Mutating a helical minibinder against an Azospirillum BPSL0067 family protein

Target, a BPSL0067 family protein from Azospirillum sp. Sh1 (possibly one domain of it): MYIASDPESYVKAGKAVGSGQCVALVQKATGAPPTSQWIKGPDVWGNATIPVGTAIATFINGKYPSMSSGNHAAIYMGQDKDGIHVIDQWLGHKPSKRTISIKSKSSNIVNHPENYSVVLSDKMHGPKK

Starting minibinder, 63 residues: DALEELYLFLEEFFSRMFEIAYRLERRGIGPRLARRLMQIFFQFMQFFVEQRRRYRELRRRNQ

Backbone model:
């Protein structure tokens, strides 16, 4: 399991991490391996014991797809009645705090808290930052 | 810094223990016990992650 020790430092830095894609922030901050090695862990929604800083993502058939859309990765910051709180980035959007709302009406799975799971793998952790 | 390294070791240890319990639960091997162990290991990980973060903040403030 991959946990960032200082996830808020990336928000404070105010600049895109690596390629600027969502997985680049998660890999840098948590030491998560390449996405081809990711496997679906436990569901995030309804599990308040997940440590703050944990790498989370959407999965399709237990894997993280190499698609340009319909998948997302973020740093878990907690959850409450409003949804999952994260730190994430994507192309054109610097690292920031965001809530993935339980009230979302989007057709995109990445906008629904119930579609997020803990990132696992059999690989050794990379360096934490 | 020995204390920060100890916290990091404990985070890694309980992360490994959680992953073992999760695999047992998925395989249906003692699934009630496995789920209880997963909750316990999450609580330990959360505790040591928070202790390491607080320790780093105290060091930064005192510099």
């Amino acid at each position: 399991m991959y946990i960032a020790s200082d996830p808020e430092s990336y928000v404070k830095a105010g600049k895109a991490v690596g390629s600027g894609q969502c997985v680049a922030l998660v890999q840098k901050a948590t030491g998560a391996p390449p996405t081809s090695q990711w496997i679906k862990g436990p569901d995030v929604w309804g599990n308040a014991t997940i440590p703050v800083g944990t790498a989370i993502a959407t999965f399709i058939n237990g894997k993280y797809p190499s698609m340009s859309s319909g998948n997302h990765a973020a740093i878990y910051m907690g959850q409450d009645k409003d949804g999952i709180h994260v730190i994430d980035q994507w192309l054109g959007h610097k690292p920031s705090k965001r809530t993935i709302s339980i009230k979302s009406k989007s057709s995109n799975i990445v906008n629904h808290p119930e579609n997020y799971s803990v990132v696992l793998s059999d690989k050794m952790h990379g360096p934490k930052k | 810094d020995a204390l920060e390294e100890l916290y990091l070791f404990l985070e890694e240890f309980f992360s490994r223990m959680f992953e073992i319990a999760y695999r047992l639960e998925r395989r249906g091997i003692g699934p009630r016990l496995a789920r209880r162990l997963m909750q316990i290991f999450f609580q330990f990980m959360q505790f040591f992650v928070e202790q390491r973060r607080r320790y780093r903040e105290l060091r930064r403030r005192n510099q």

The site on the target combined the N-terminal residues M1 to S5, strand residues K40, G41, P42, L120 and S121, a loop spanning N47 to V52, and the C-terminal tail. The binder's first helix lay against M1, the strands and the tail, while its second faced the loop and the N-terminal stretch. All structures and binding effects described here were computed, and none was measured.

1. E11L lowered predicted affinity. Binder E11, in the first helix, had formed a salt bridge with target K128, and the variant could not be placed on the target with confidence. Leucine has no charge to offer a lysine, so losing that pairing was a plausible cause.

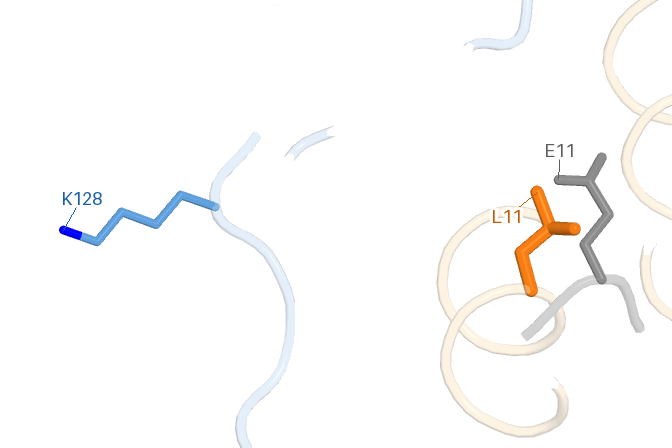
E11L beside target K128, with the old side chain in gray, the new one in orange and target residues in blue. The close-ups each come from a single predicted structure, whose polar contacts are dashed; the discussion ignores those that don't recur across predictions.

2. With Y22R, the design ranked worse. The binder's tyrosine had rested on target G41, P42 and L120, whereas the arginine variant had no reliable docking position. Glycine and proline offer a shallow surface suited to a flat ring, which a flexible, charged side chain probably covered poorly.

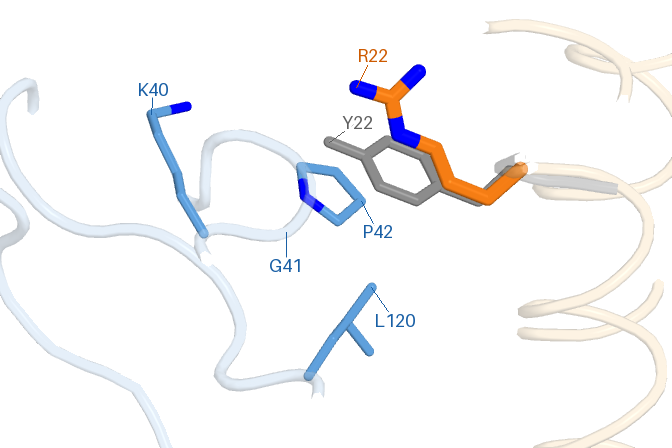
Y22R laid onto the earlier pose, with target K40, G41, P42 and L120.

3. F18K gave a predicted loss. Binder F18, one turn before Y22, had packed against target M1 and P42. With lysine the binding mode became uncertain, perhaps because burying a charge between these nonpolar residues was costly.

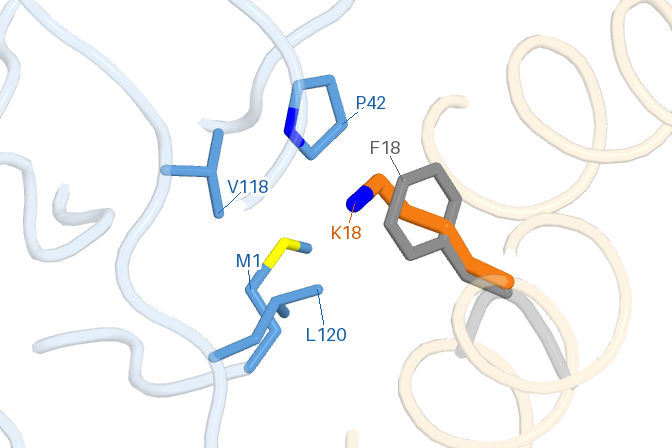
F18K laid onto the earlier pose, with target M1, P42, V118 and L120.

4. The modelled interface deteriorated with E11Y. Tyrosine could not keep the salt bridge to target K128, and no dependable pose emerged. Both an aliphatic and an aromatic replacement had now fared worse, suggesting that the negative charge mattered in the starting design.

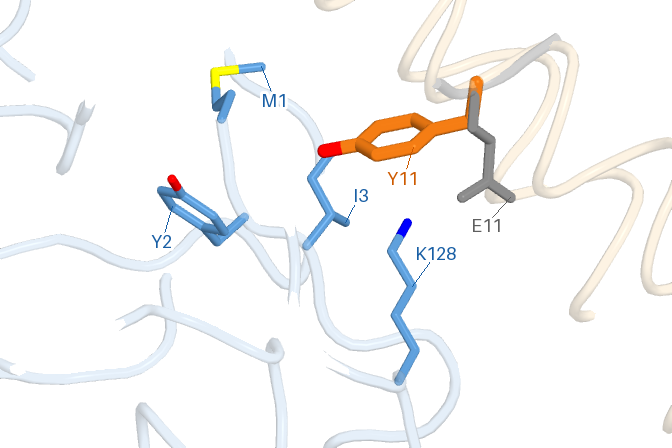
E11Y laid onto the earlier pose, with target M1, Y2, I3 and K128.

5. V49E and R56Y, made together in the second helix, reduced predicted affinity. Binder V49 had packed on target I3, and R56 had hydrogen-bonded to target S5. The pair left the complex poorly defined. A carboxylate beside isoleucine or the loss of the arginine's hydrogen bond could have been responsible, and the trial did not separate them.

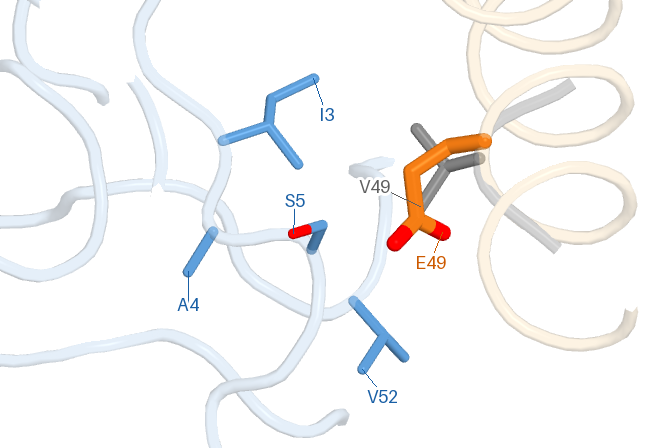
V49E laid onto the earlier pose, with target I3, A4, S5 and V52.

6. The combination of F18E and Y22V ranked worse. It removed the binder rings that had covered target M1, G41, P42 and L120, and the variant found no convincing placement. Glutamate brought charge to a nonpolar patch and valine had less reach than tyrosine, so either change may have hurt.

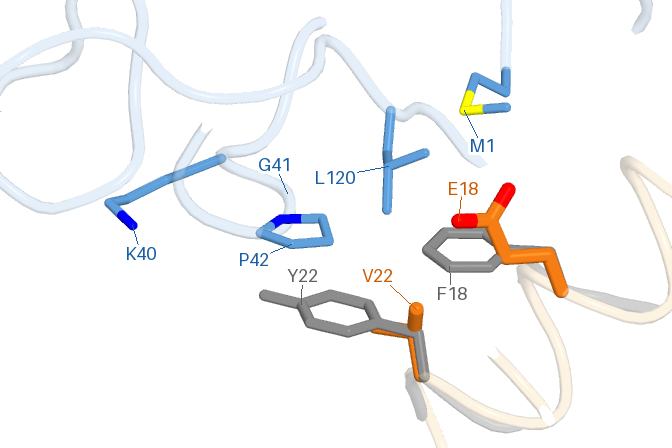
Y22V and F18E laid onto the earlier pose, with target M1, K40, G41, P42 and L120.

7. A predicted loss followed L8W with F18Y. Binder L8 had leaned on target K128, and F18 on M1 and P42. With both enlarged, the pose was too uncertain to assign contacts. Tryptophan's bulk or tyrosine's added hydroxyl might have been hard to accommodate, but neither was tested alone.

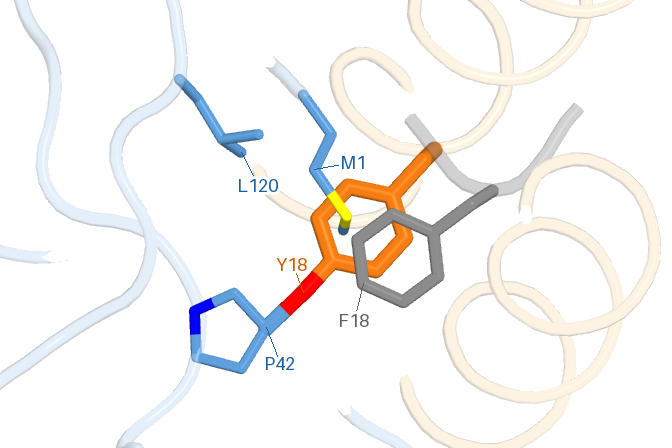
F18Y with target M1, P42 and L120.

8. Predicted affinity fell with E19P and R23E. Binder E19 had hydrogen-bonded to the backbone of target M1 and packed on L120, while R23 only grazed S121 and D122. No trustworthy complex was obtained. Proline cannot make that hydrogen bond and tends to disrupt helices, and E23 would have brought an acid near target D122. Both were plausible liabilities.

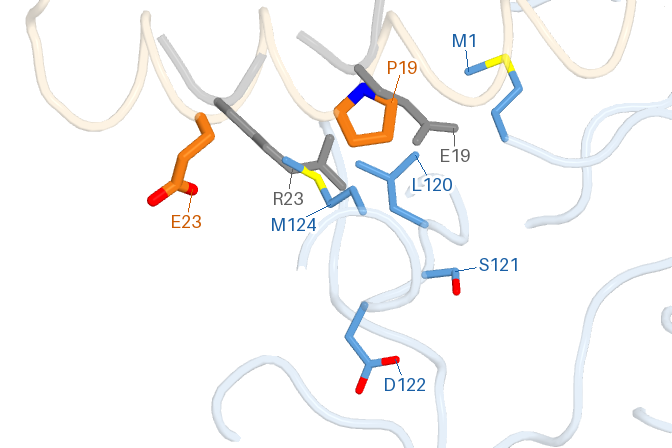
E19P and R23E with target M1, L120, S121, D122 and M124.

9. R52T produced a predicted gain. Binder R52, in the second helix, had held its positive charge close to target K128. Threonine merely brushed target S5, so the benefit probably came from relieving repulsion. This variant replaced the starting design as the best design so far.

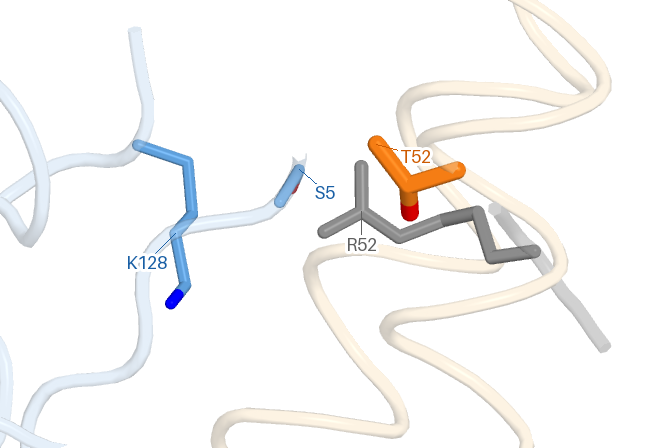
R52T with target S5 and K128.

10. M45I left the ranking about level. Binder M45 had packed against target M1 and I3, and isoleucine contacted I3 and P51 instead. One hydrophobic contact seemed to have been traded for another of similar value. The best design so far kept its methionine.

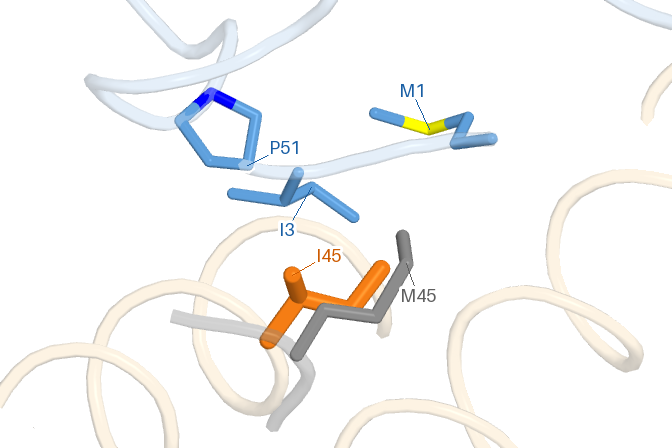
M45I with target M1, I3 and P51.

11. L8W paired with R16T ranked worse. Binder L8 by now made only glancing contact with target K128, and tryptophan packed against it. Binder R16 had rested on target M124, whereas threonine hydrogen-bonded to H125. Elsewhere, binder Y22 gained a hydrogen bond to the G41 backbone and V49 reached S5. These mostly favorable-looking contacts did not explain the result, and neither mutation was kept.

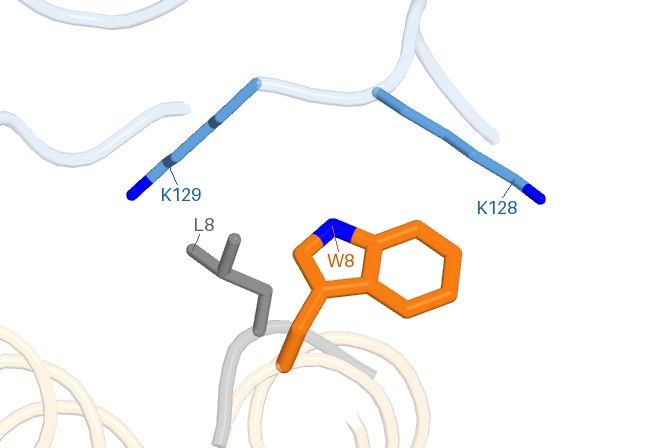
L8W with target K128 and K129.

12. Predicted affinity rose with F18V. Valine kept the contact with target M1 but gave up the one with P42. Binder M38 now packed on P42, and Y22 gained hydrogen bonds to the backbone of target K40 and G41, although binder R53 stopped packing on S5 and D6. The smaller side chain may have let its neighbors settle onto the strand. Given the earlier lysine result, being small and nonpolar appeared to suit this position. F18V joined R52T in the best design so far.

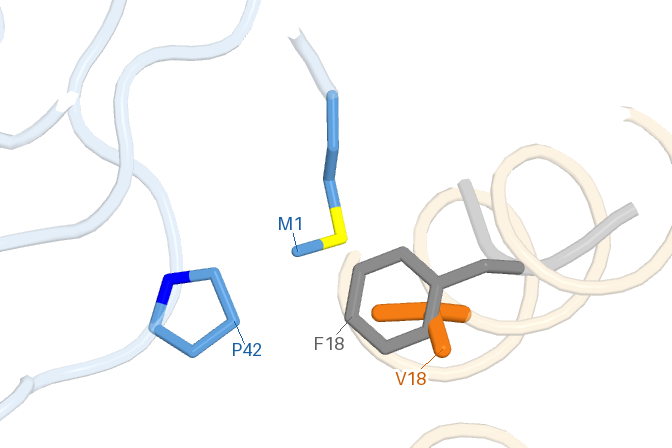
F18V with target M1 and P42.

13. R53S caused the modelled interface to deteriorate. In the best design so far, binder R53 had hydrogen-bonded to the backbone of target A4, S5 and V52, whereas serine scarcely reached S5. The binder also lost contacts from Y22 to K40, F42 to P42 and Q43 to T49, while gaining packing from Q39 to T49 and V49 to S5. Arginine's length and multiple hydrogen-bond donors probably tied down this end of the interface, and it was retained.

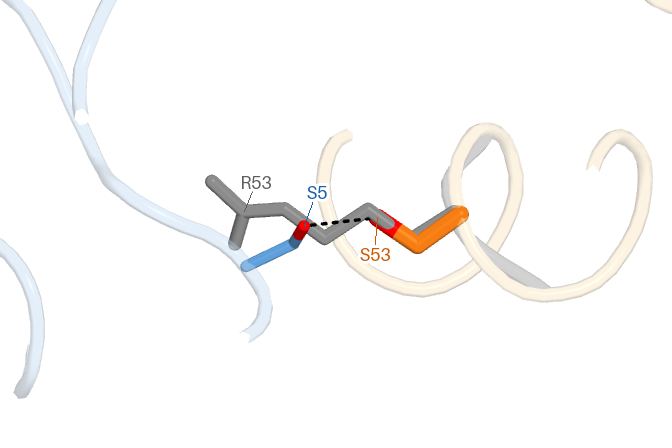
R53S with target S5, the old binder laid onto the new pose.

14. V49M brought a predicted loss. Methionine packed on target I3 and P51, just as valine had. Binder Q39 gained hydrogen bonds to target N47 and T49, and Q46 to the T49 backbone, but M38 and F42 came off P42 and M45 came off I3. The longer side chain may have shifted the helix, exchanging hydrophobic packing for less useful polar contacts. Valine stayed.

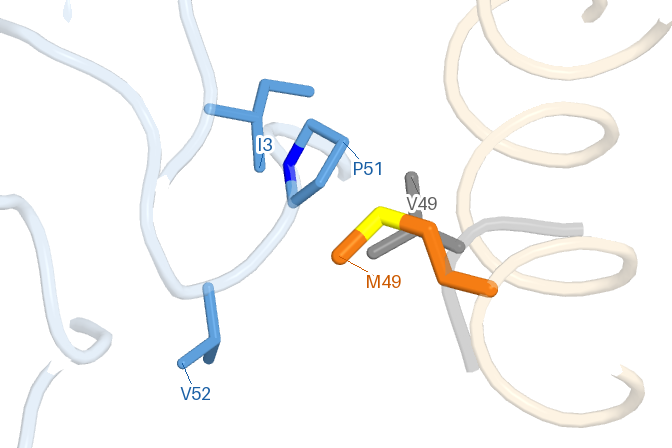
V49M with target I3, P51 and V52.

15. With M45Y, predicted affinity fell sharply. Binder M45 had nestled among target M1, I3 and P51, and the tyrosine variant had no credible binding position. Since isoleucine had been tolerated, albeit before F18V, this space seemed to accept a medium aliphatic side chain but not a large ring bearing a hydroxyl.

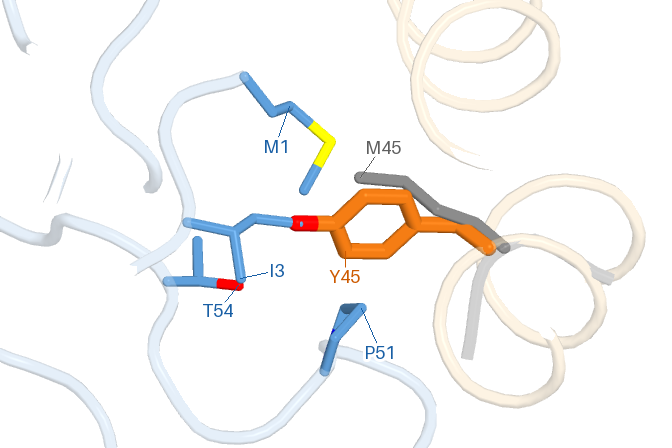
M45Y laid onto the earlier pose, with target M1, I3, P51 and T54.

16. Q46S together with Y55H improved the modelled interface. Binder Q46 had packed on target T49 and P51. Serine kept the P51 contact and hydrogen-bonded to the T49 backbone, and binder F42 gained packing on N47. Position 55 had no consistent target contact as either tyrosine or histidine. A short hydrogen-bonding residue against the loop offered a plausible explanation, but neither mutation was isolated, so the gain belonged to the pair. Both were kept.

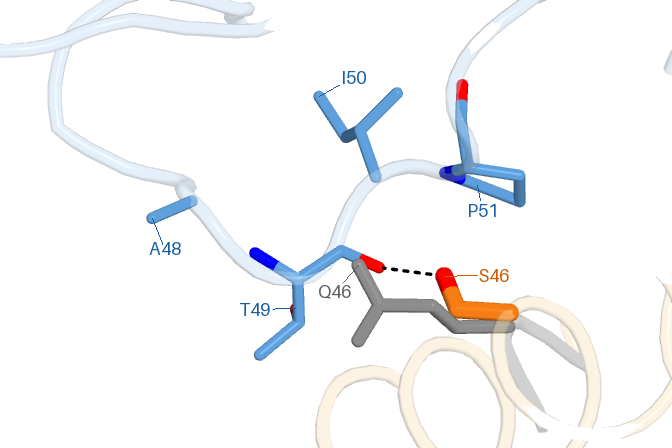
Q46S with target A48, T49, I50 and P51.

The best design overall carried F18V, Q46S, R52T and Y55H. It ranked far better than the start, and its predicted interface was confident.

Final sequence: DALEELYLFLEEFFSRMVEIAYRLERRGIGPRLARRLMQIFFQFMSFFVEQTRRHRELRRRNQ

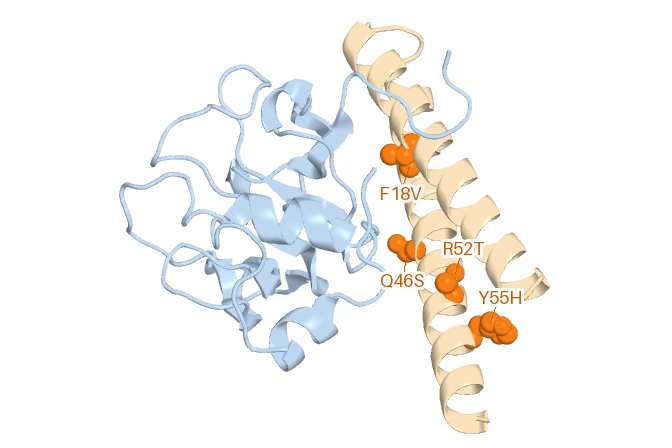
The final complex, with the target in pale blue, the binder in pale orange and side chains that differ from the start as orange spheres.

For this target, the predictions favored a closely fitted hydrophobic center over M1, I3, P42 and P51. On the binder, that meant a small nonpolar residue at 18, methionine or isoleucine at 45, and valine at 49. Binder F42 spanned target M1, P42 and the loop, with M38 also on P42, though neither was mutated.

Around that center, the preferred design made hydrogen bonds to exposed target backbone. Binder Y22 both covered the strand and bonded to K40 and G41, and the long R53 reached A4, S5 and V52. Binder S15 and E19 engaged M1, S46 engaged T49, and R16 and R23 engaged H125 and S121, although their individual contributions were not established.

Near target K128, the predictions favored keeping the binder's acidic E11, even though its salt bridge was absent from the final model, and making position 52 neutral. They argued against charge at 18, replacing Y22 with arginine, shortening R53, and adding bulk at 45 or 49.